# A nanobody against thioredoxin, one substitution at a time

Our starting design was a nanobody set against one face of thioredoxin from Candidatus Tremblaya phenacola. Every structure and binding outcome here was computed by a prediction model, and none was measured in an assay.

The target: MSNYNITHLNDECFDKKIKELKGLGLVVFWAEWCGSCKLMFSVLNELIKELNIKVSIAKVNIDENNITAVKYEIRSIPTLLLFHDGKLIDNKIGALSKEQLKELITKGLNSN

The starting nanobody: EVQLVESGGGLVQAGGSLRLSCVASGITISGDYIAWYRQPPGNERDWVATIENDETGYADSVKGRFTVSRDNAKNTLYLQMNSLEPEDTATYYCWDLANHIWGQGTLVTVSS

Residues are numbered sequentially along each chain, without an antibody numbering scheme. Note that position 33 was a tyrosine in the binder and a tryptophan in the target.

The binder gathered Y33 from CDR1 and T50, E52 and E55 from CDR2 around the target's W33. Its Y33, Y37 and T50 hydrogen-bonded to target D63, with W47 alongside, while its W95 and W102 rested against target N66. From CDR3, L97, A98 and H100 lay along the target's V70 and the loop from E73 to S76.

## 1. Y33R

With Y33R in CDR1, affinity for the target probably decreased relative to the starting design. The tyrosine had touched the target's W33, I62 and I77 and hydrogen-bonded to D63. Arginine formed a salt bridge with D63 but kept only I77 of the other three, and binder E52 and L97 lost contacts too. The charge pair apparently could not repay the loss of the ring, and the start remained the running best.

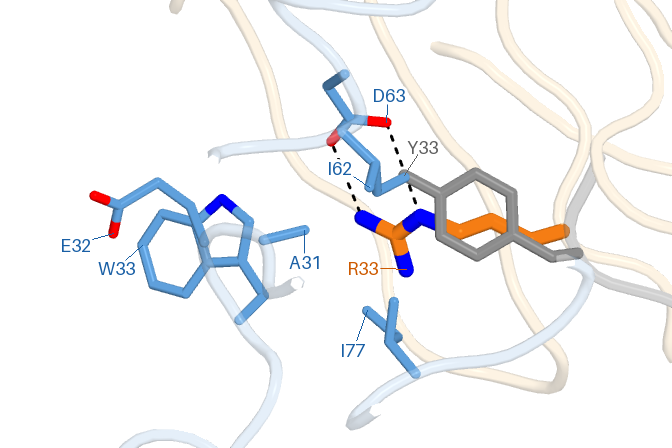
Y33R near target W33, I62, D63 and I77, with the old side chain gray, the new one orange and target residues blue. Throughout, dashed lines are the polar contacts of just the one model drawn; the description keeps to bonds found in a majority of the models.

## 2. A98P

The A98P variant's engagement with the target likely intensified a great deal. This CDR3 position kept its backbone hydrogen bond to target R75, while new bonds appeared from binder W47 to target D63 and from binder E55 to the backbone of target G35. Proline restricts the backbone, so it may have held the loop in a shape that suited the site. A98P was carried forward in the running best.

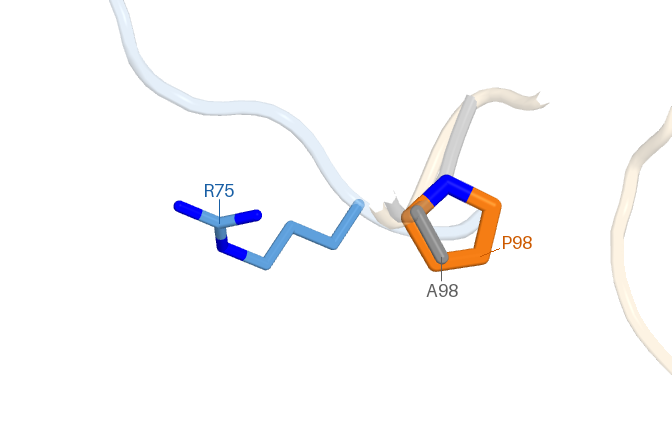
A98P beside target R75.

## 3. H100W

For H100W, predicted binding was far lower. In CDR3, the histidine had lain against the target's V70 and E73 and hydrogen-bonded to the backbone of I74. With tryptophan, the model could not place the binder reliably. The larger ring may have been unable to fit while preserving that bond, so histidine stayed.

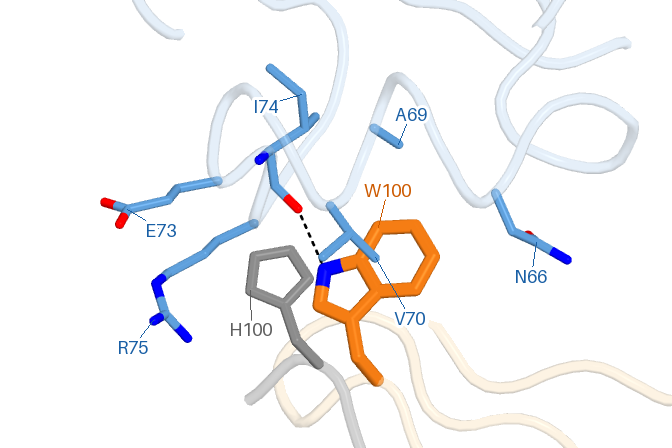
H100W among target V70, E73, I74 and R75.

## 4. W95Q

Owing to W95Q, the modelled complex weakened. At the base of CDR3, glutamine replaced the tryptophan's broad contact against target N66 with a hydrogen bond to it. Meanwhile, binder Y37 lost its packing against target D63, L97 lost target S76, and H100 lost its bond to target I74. The ring probably supported its neighbours in a way glutamine could not, and it was retained.

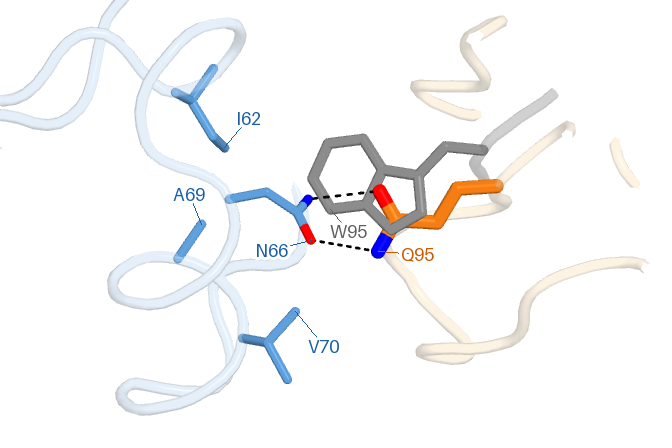
W95Q near target I62, N66, A69 and V70.

## 5. T50I

What T50I produced was much weaker predicted binding. This CDR2 threonine had touched target W33 and hydrogen-bonded to target D63, and the variant had no trustworthy placement. Isoleucine is larger and has no hydroxyl, so it plausibly crowded the site while depriving the aspartate of a partner. Threonine stayed.

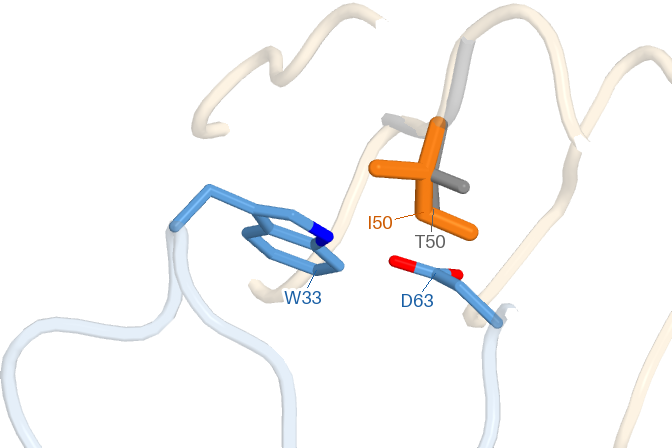
T50I laid onto the earlier design's pose, beside target W33 and D63.

## 6. G57V

G57V probably made a far worse binder. The CDR2 glycine had only grazed target W33, yet with valine the model settled on no convincing arrangement. There may have been no room for a side chain, or the backbone may have needed glycine's flexibility. The substitution was dropped.

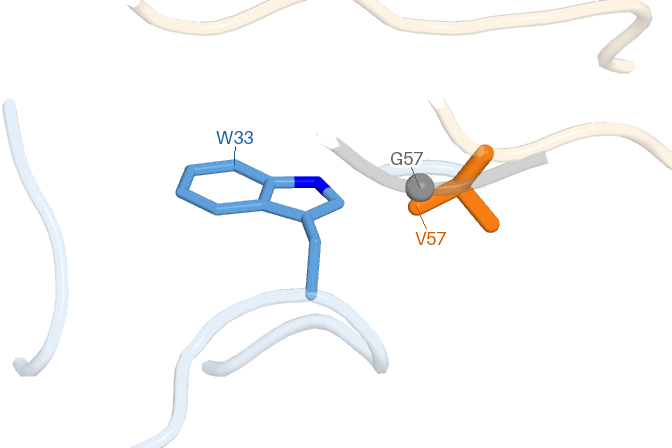
G57V beside target W33.

## 7. L97S

With L97S, expected affinity fell sharply. In the running best, this CDR3 leucine nestled against the target's I62, I74, R75 and S76. The serine variant could not be positioned with confidence. A small polar side chain would presumably leave the two target isoleucines poorly covered, and leucine was kept.

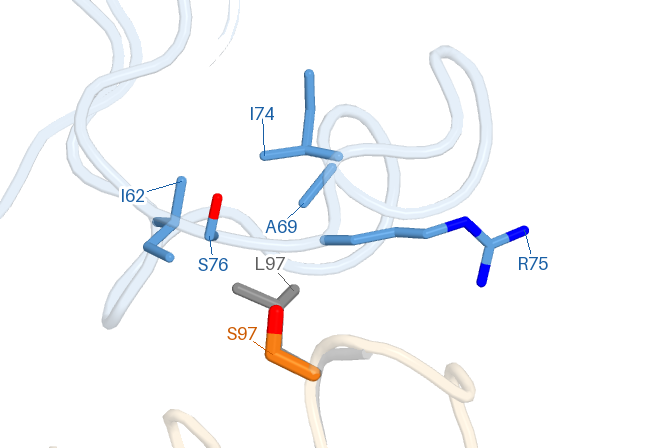
L97S laid onto the earlier design's pose, among target I62, I74, R75 and S76.

## 8. L97W

The L97W variant's engagement with the target likely faded severely. Tryptophan offered more nonpolar surface to the patch around target I62 and I74, but no dependable complex emerged. Taken with serine, this suggested a space that needed filling yet had limited room. Leucine again stayed.

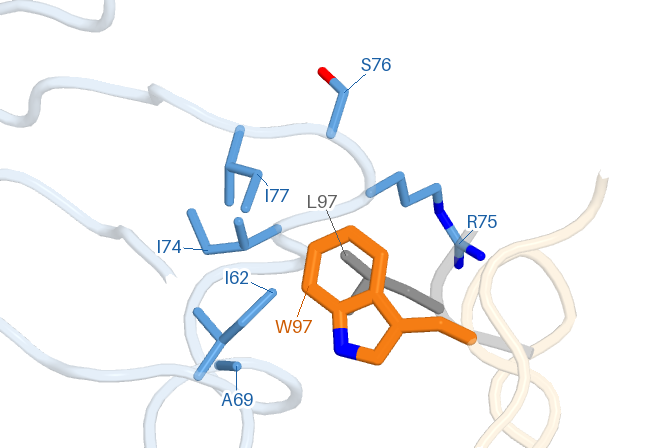
L97W among target I62, I74, R75, S76 and I77.

## 9. N99H

For N99H, predicted binding was higher. Both asparagine and histidine merely brushed target R75 from this CDR3 position, and elsewhere binder W47 lost its hydrogen bond to target D63. The contacts did not explain the gain. N99H joined A98P in the running best.

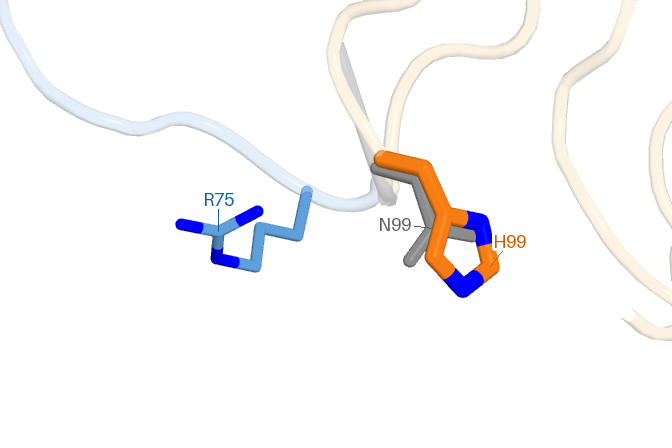
N99H beside target R75.

## 10. L97F

Owing to L97F, the modelled complex weakened greatly. Phenylalanine reached the same target residues as leucine: I62, I74, R75 and S76. Binder Y33 gained contact with target I77, but E55 lost its bond to target G35 and H100 lost contact with target E73. The rigid ring may have nudged the binder out of its seat, a reminder that touching the same residues need not mean fitting as well. It was not kept.

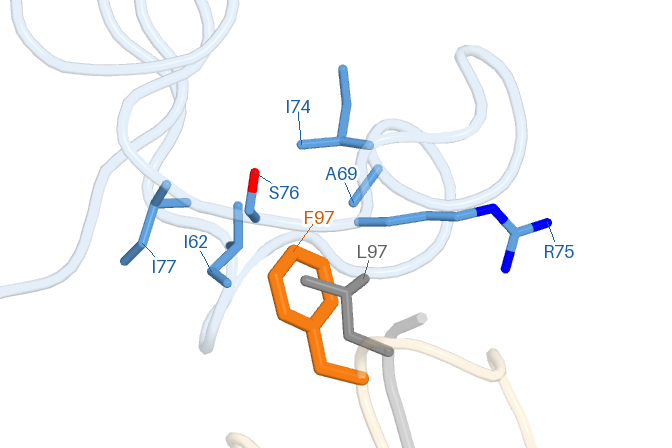
L97F among target I62, I74, R75, S76 and I77.

## 11. L97S

What L97S produced, now with H99 present, was again far weaker predicted binding. Leucine's contacts with target I62 and I74 through S76 gave way to an uncertain placement. The new neighbour apparently could not make up for the missing nonpolar bulk, and the running best stood.

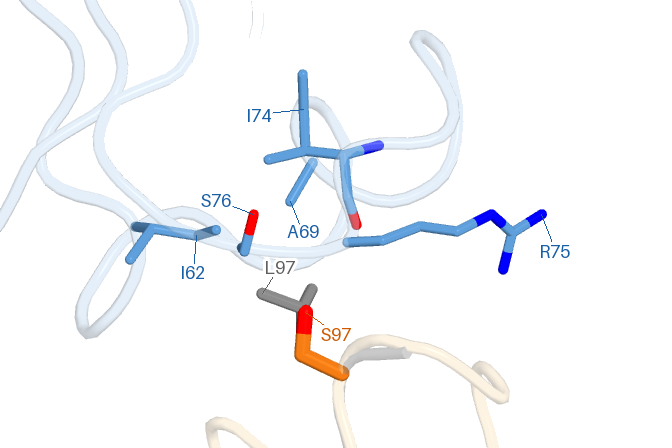
L97S laid onto the earlier design's pose, near target I62, I74, R75 and S76.

## 12. G57W

G57W was probably a much poorer binder. Where glycine had just skimmed target W33, a tryptophan might have stacked against it, but the model found no reliable orientation for the binder. As with valine, crowding or backbone strain was a reasonable inference. Glycine remained.

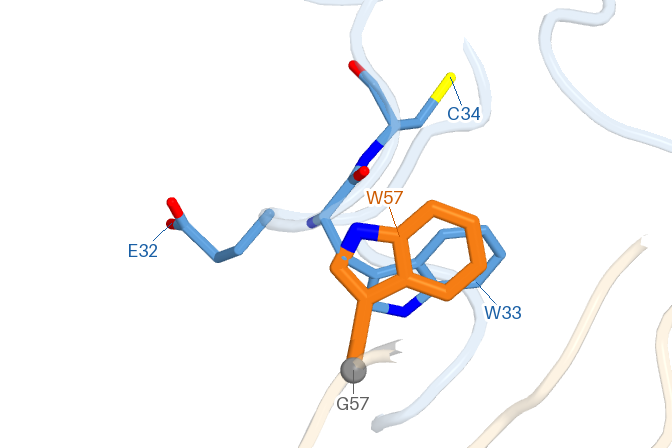
G57W laid onto the earlier design's pose, beside target E32, W33 and C34.

## 13. L97Y

With L97Y, affinity probably dropped steeply. The variant yielded no credible complex to compare with leucine's fit against target I62 and I74. All three aromatic replacements had now fared badly, as had serine, which pointed to a need for leucine's size and branched shape. Tyrosine was set aside.

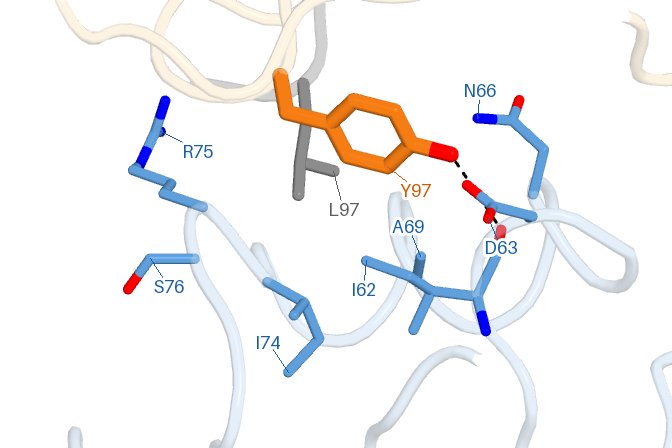
L97Y among target I62, D63, I74, R75 and S76.

## 14. E52Y

The E52Y variant's engagement with the target likely intensified. The CDR2 glutamate had touched only target W33. Tyrosine kept that contact, reached target I77 and hydrogen-bonded to its backbone. A ring tipped with a hydroxyl seemed well suited to nonpolar side chains lying beside an accessible stretch of backbone. E52Y joined A98P+N99H in the running best.

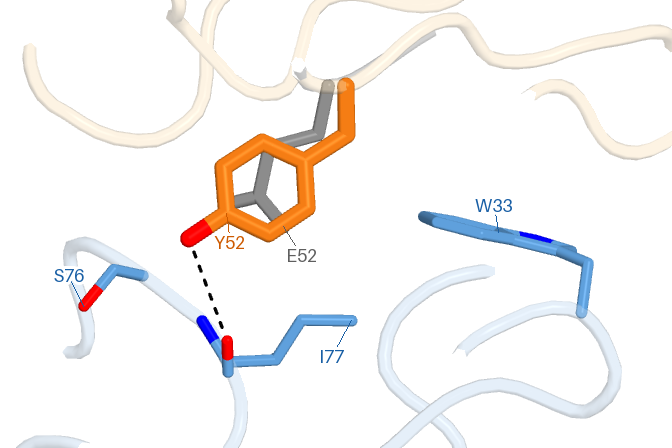
E52Y near target W33, S76 and I77.

## 15. Y33T

For Y33T, predicted binding was much lower. Threonine still touched target W33 but gave up the tyrosine's contact with I62 and its bond to D63. Binder Y52 lost its hold on target I77, binder W47 left target W33, and binder E44 came close to the like-charged target E12. Together with arginine, this suggested that the position needed both a ring and the reach to bond with D63. Tyrosine stayed.

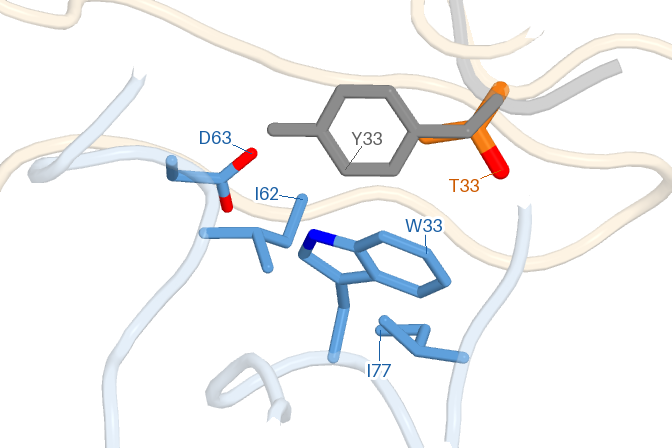
Y33T near target W33, I62, D63 and I77.

## 16. S30E

After S30E, the modelled complex held about as well as before. Neither serine nor glutamate made lasting contact with the target from this CDR1 position, so the added charge probably had little to act on. The running best kept its serine.

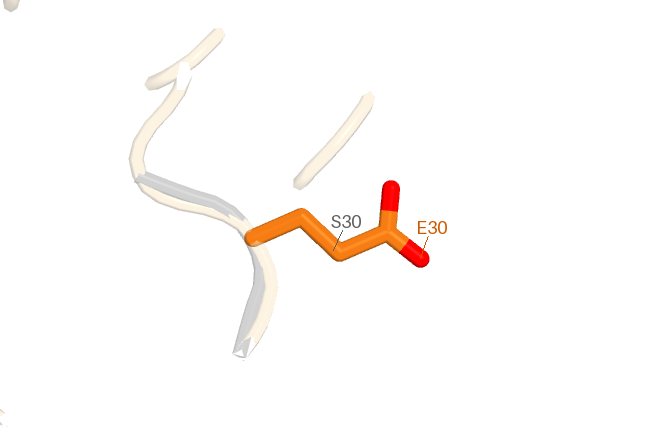
S30E, with no target residue close enough to be drawn.

## 17. P98D

What P98D produced was far weaker predicted binding. Proline had rested against target R75 and bonded to it through the backbone. Aspartate might have paired with that arginine, but the binder's position became uncertain. Alanine had supported a complex here, so losing rigidity was probably only part of the cost, and the carboxylate itself may have been unwelcome. Proline was retained.

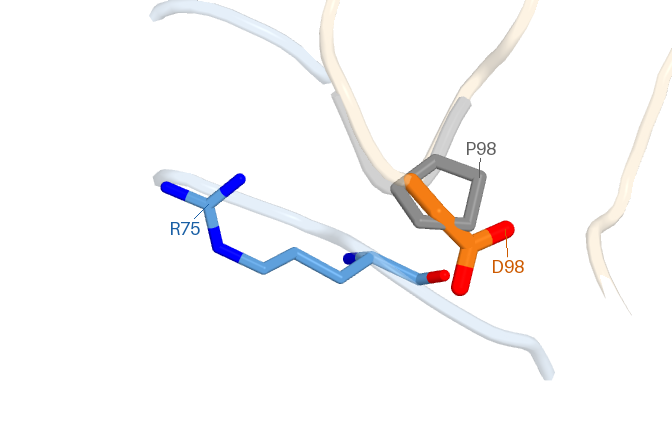
P98D laid onto the earlier design's pose, beside target R75.

## What this target wants

The best design overall was E52Y+A98P+N99H. Its predicted binding was far better than the start's, and its interface was modelled with confidence.

The final sequence: EVQLVESGGGLVQAGGSLRLSCVASGITISGDYIAWYRQPPGNERDWVATIYNDETGYADSVKGRFTVSRDNAKNTLYLQMNSLEPEDTATYYCWDLPHHIWGQGTLVTVSS

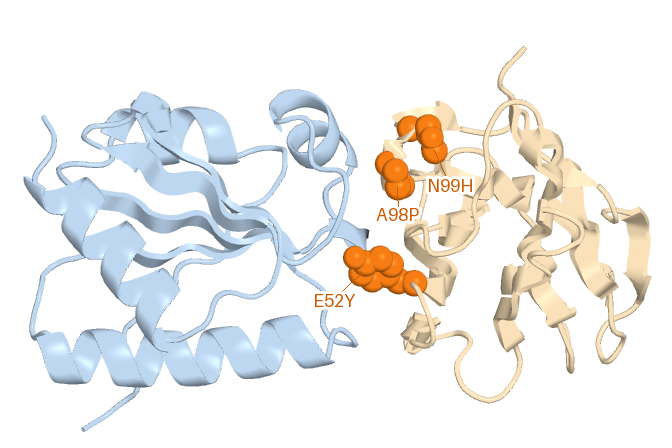
The whole final complex, with the target pale blue, the binder pale orange and side chains that differ from the start as orange spheres.

Around the target's W33, D63 and I77, the predictions favored side chains that combined packing with hydrogen bonding: tyrosines at binder positions 33 and 52, and threonine at 50, with glycine left at 57. Toward target N66, they preferred tryptophan to glutamine at binder position 95. The binder's Y37, W47, E55 and W102 also contributed contacts, but were never varied.

Along the target's I62 and the loop from E73 to S76, the predictions favored leucine at binder position 97, proline at 98 and histidine at 100. Histidine at 99 also helped, for reasons that remained unclear.

They argued against adding bulk at binder positions 50, 57, 97 or 100, shrinking 33 or 97, and giving up a well-seated ring for a salt bridge or hydrogen bond. Even beside the target's R75, an opposite charge was a poor exchange for a side chain that already fitted.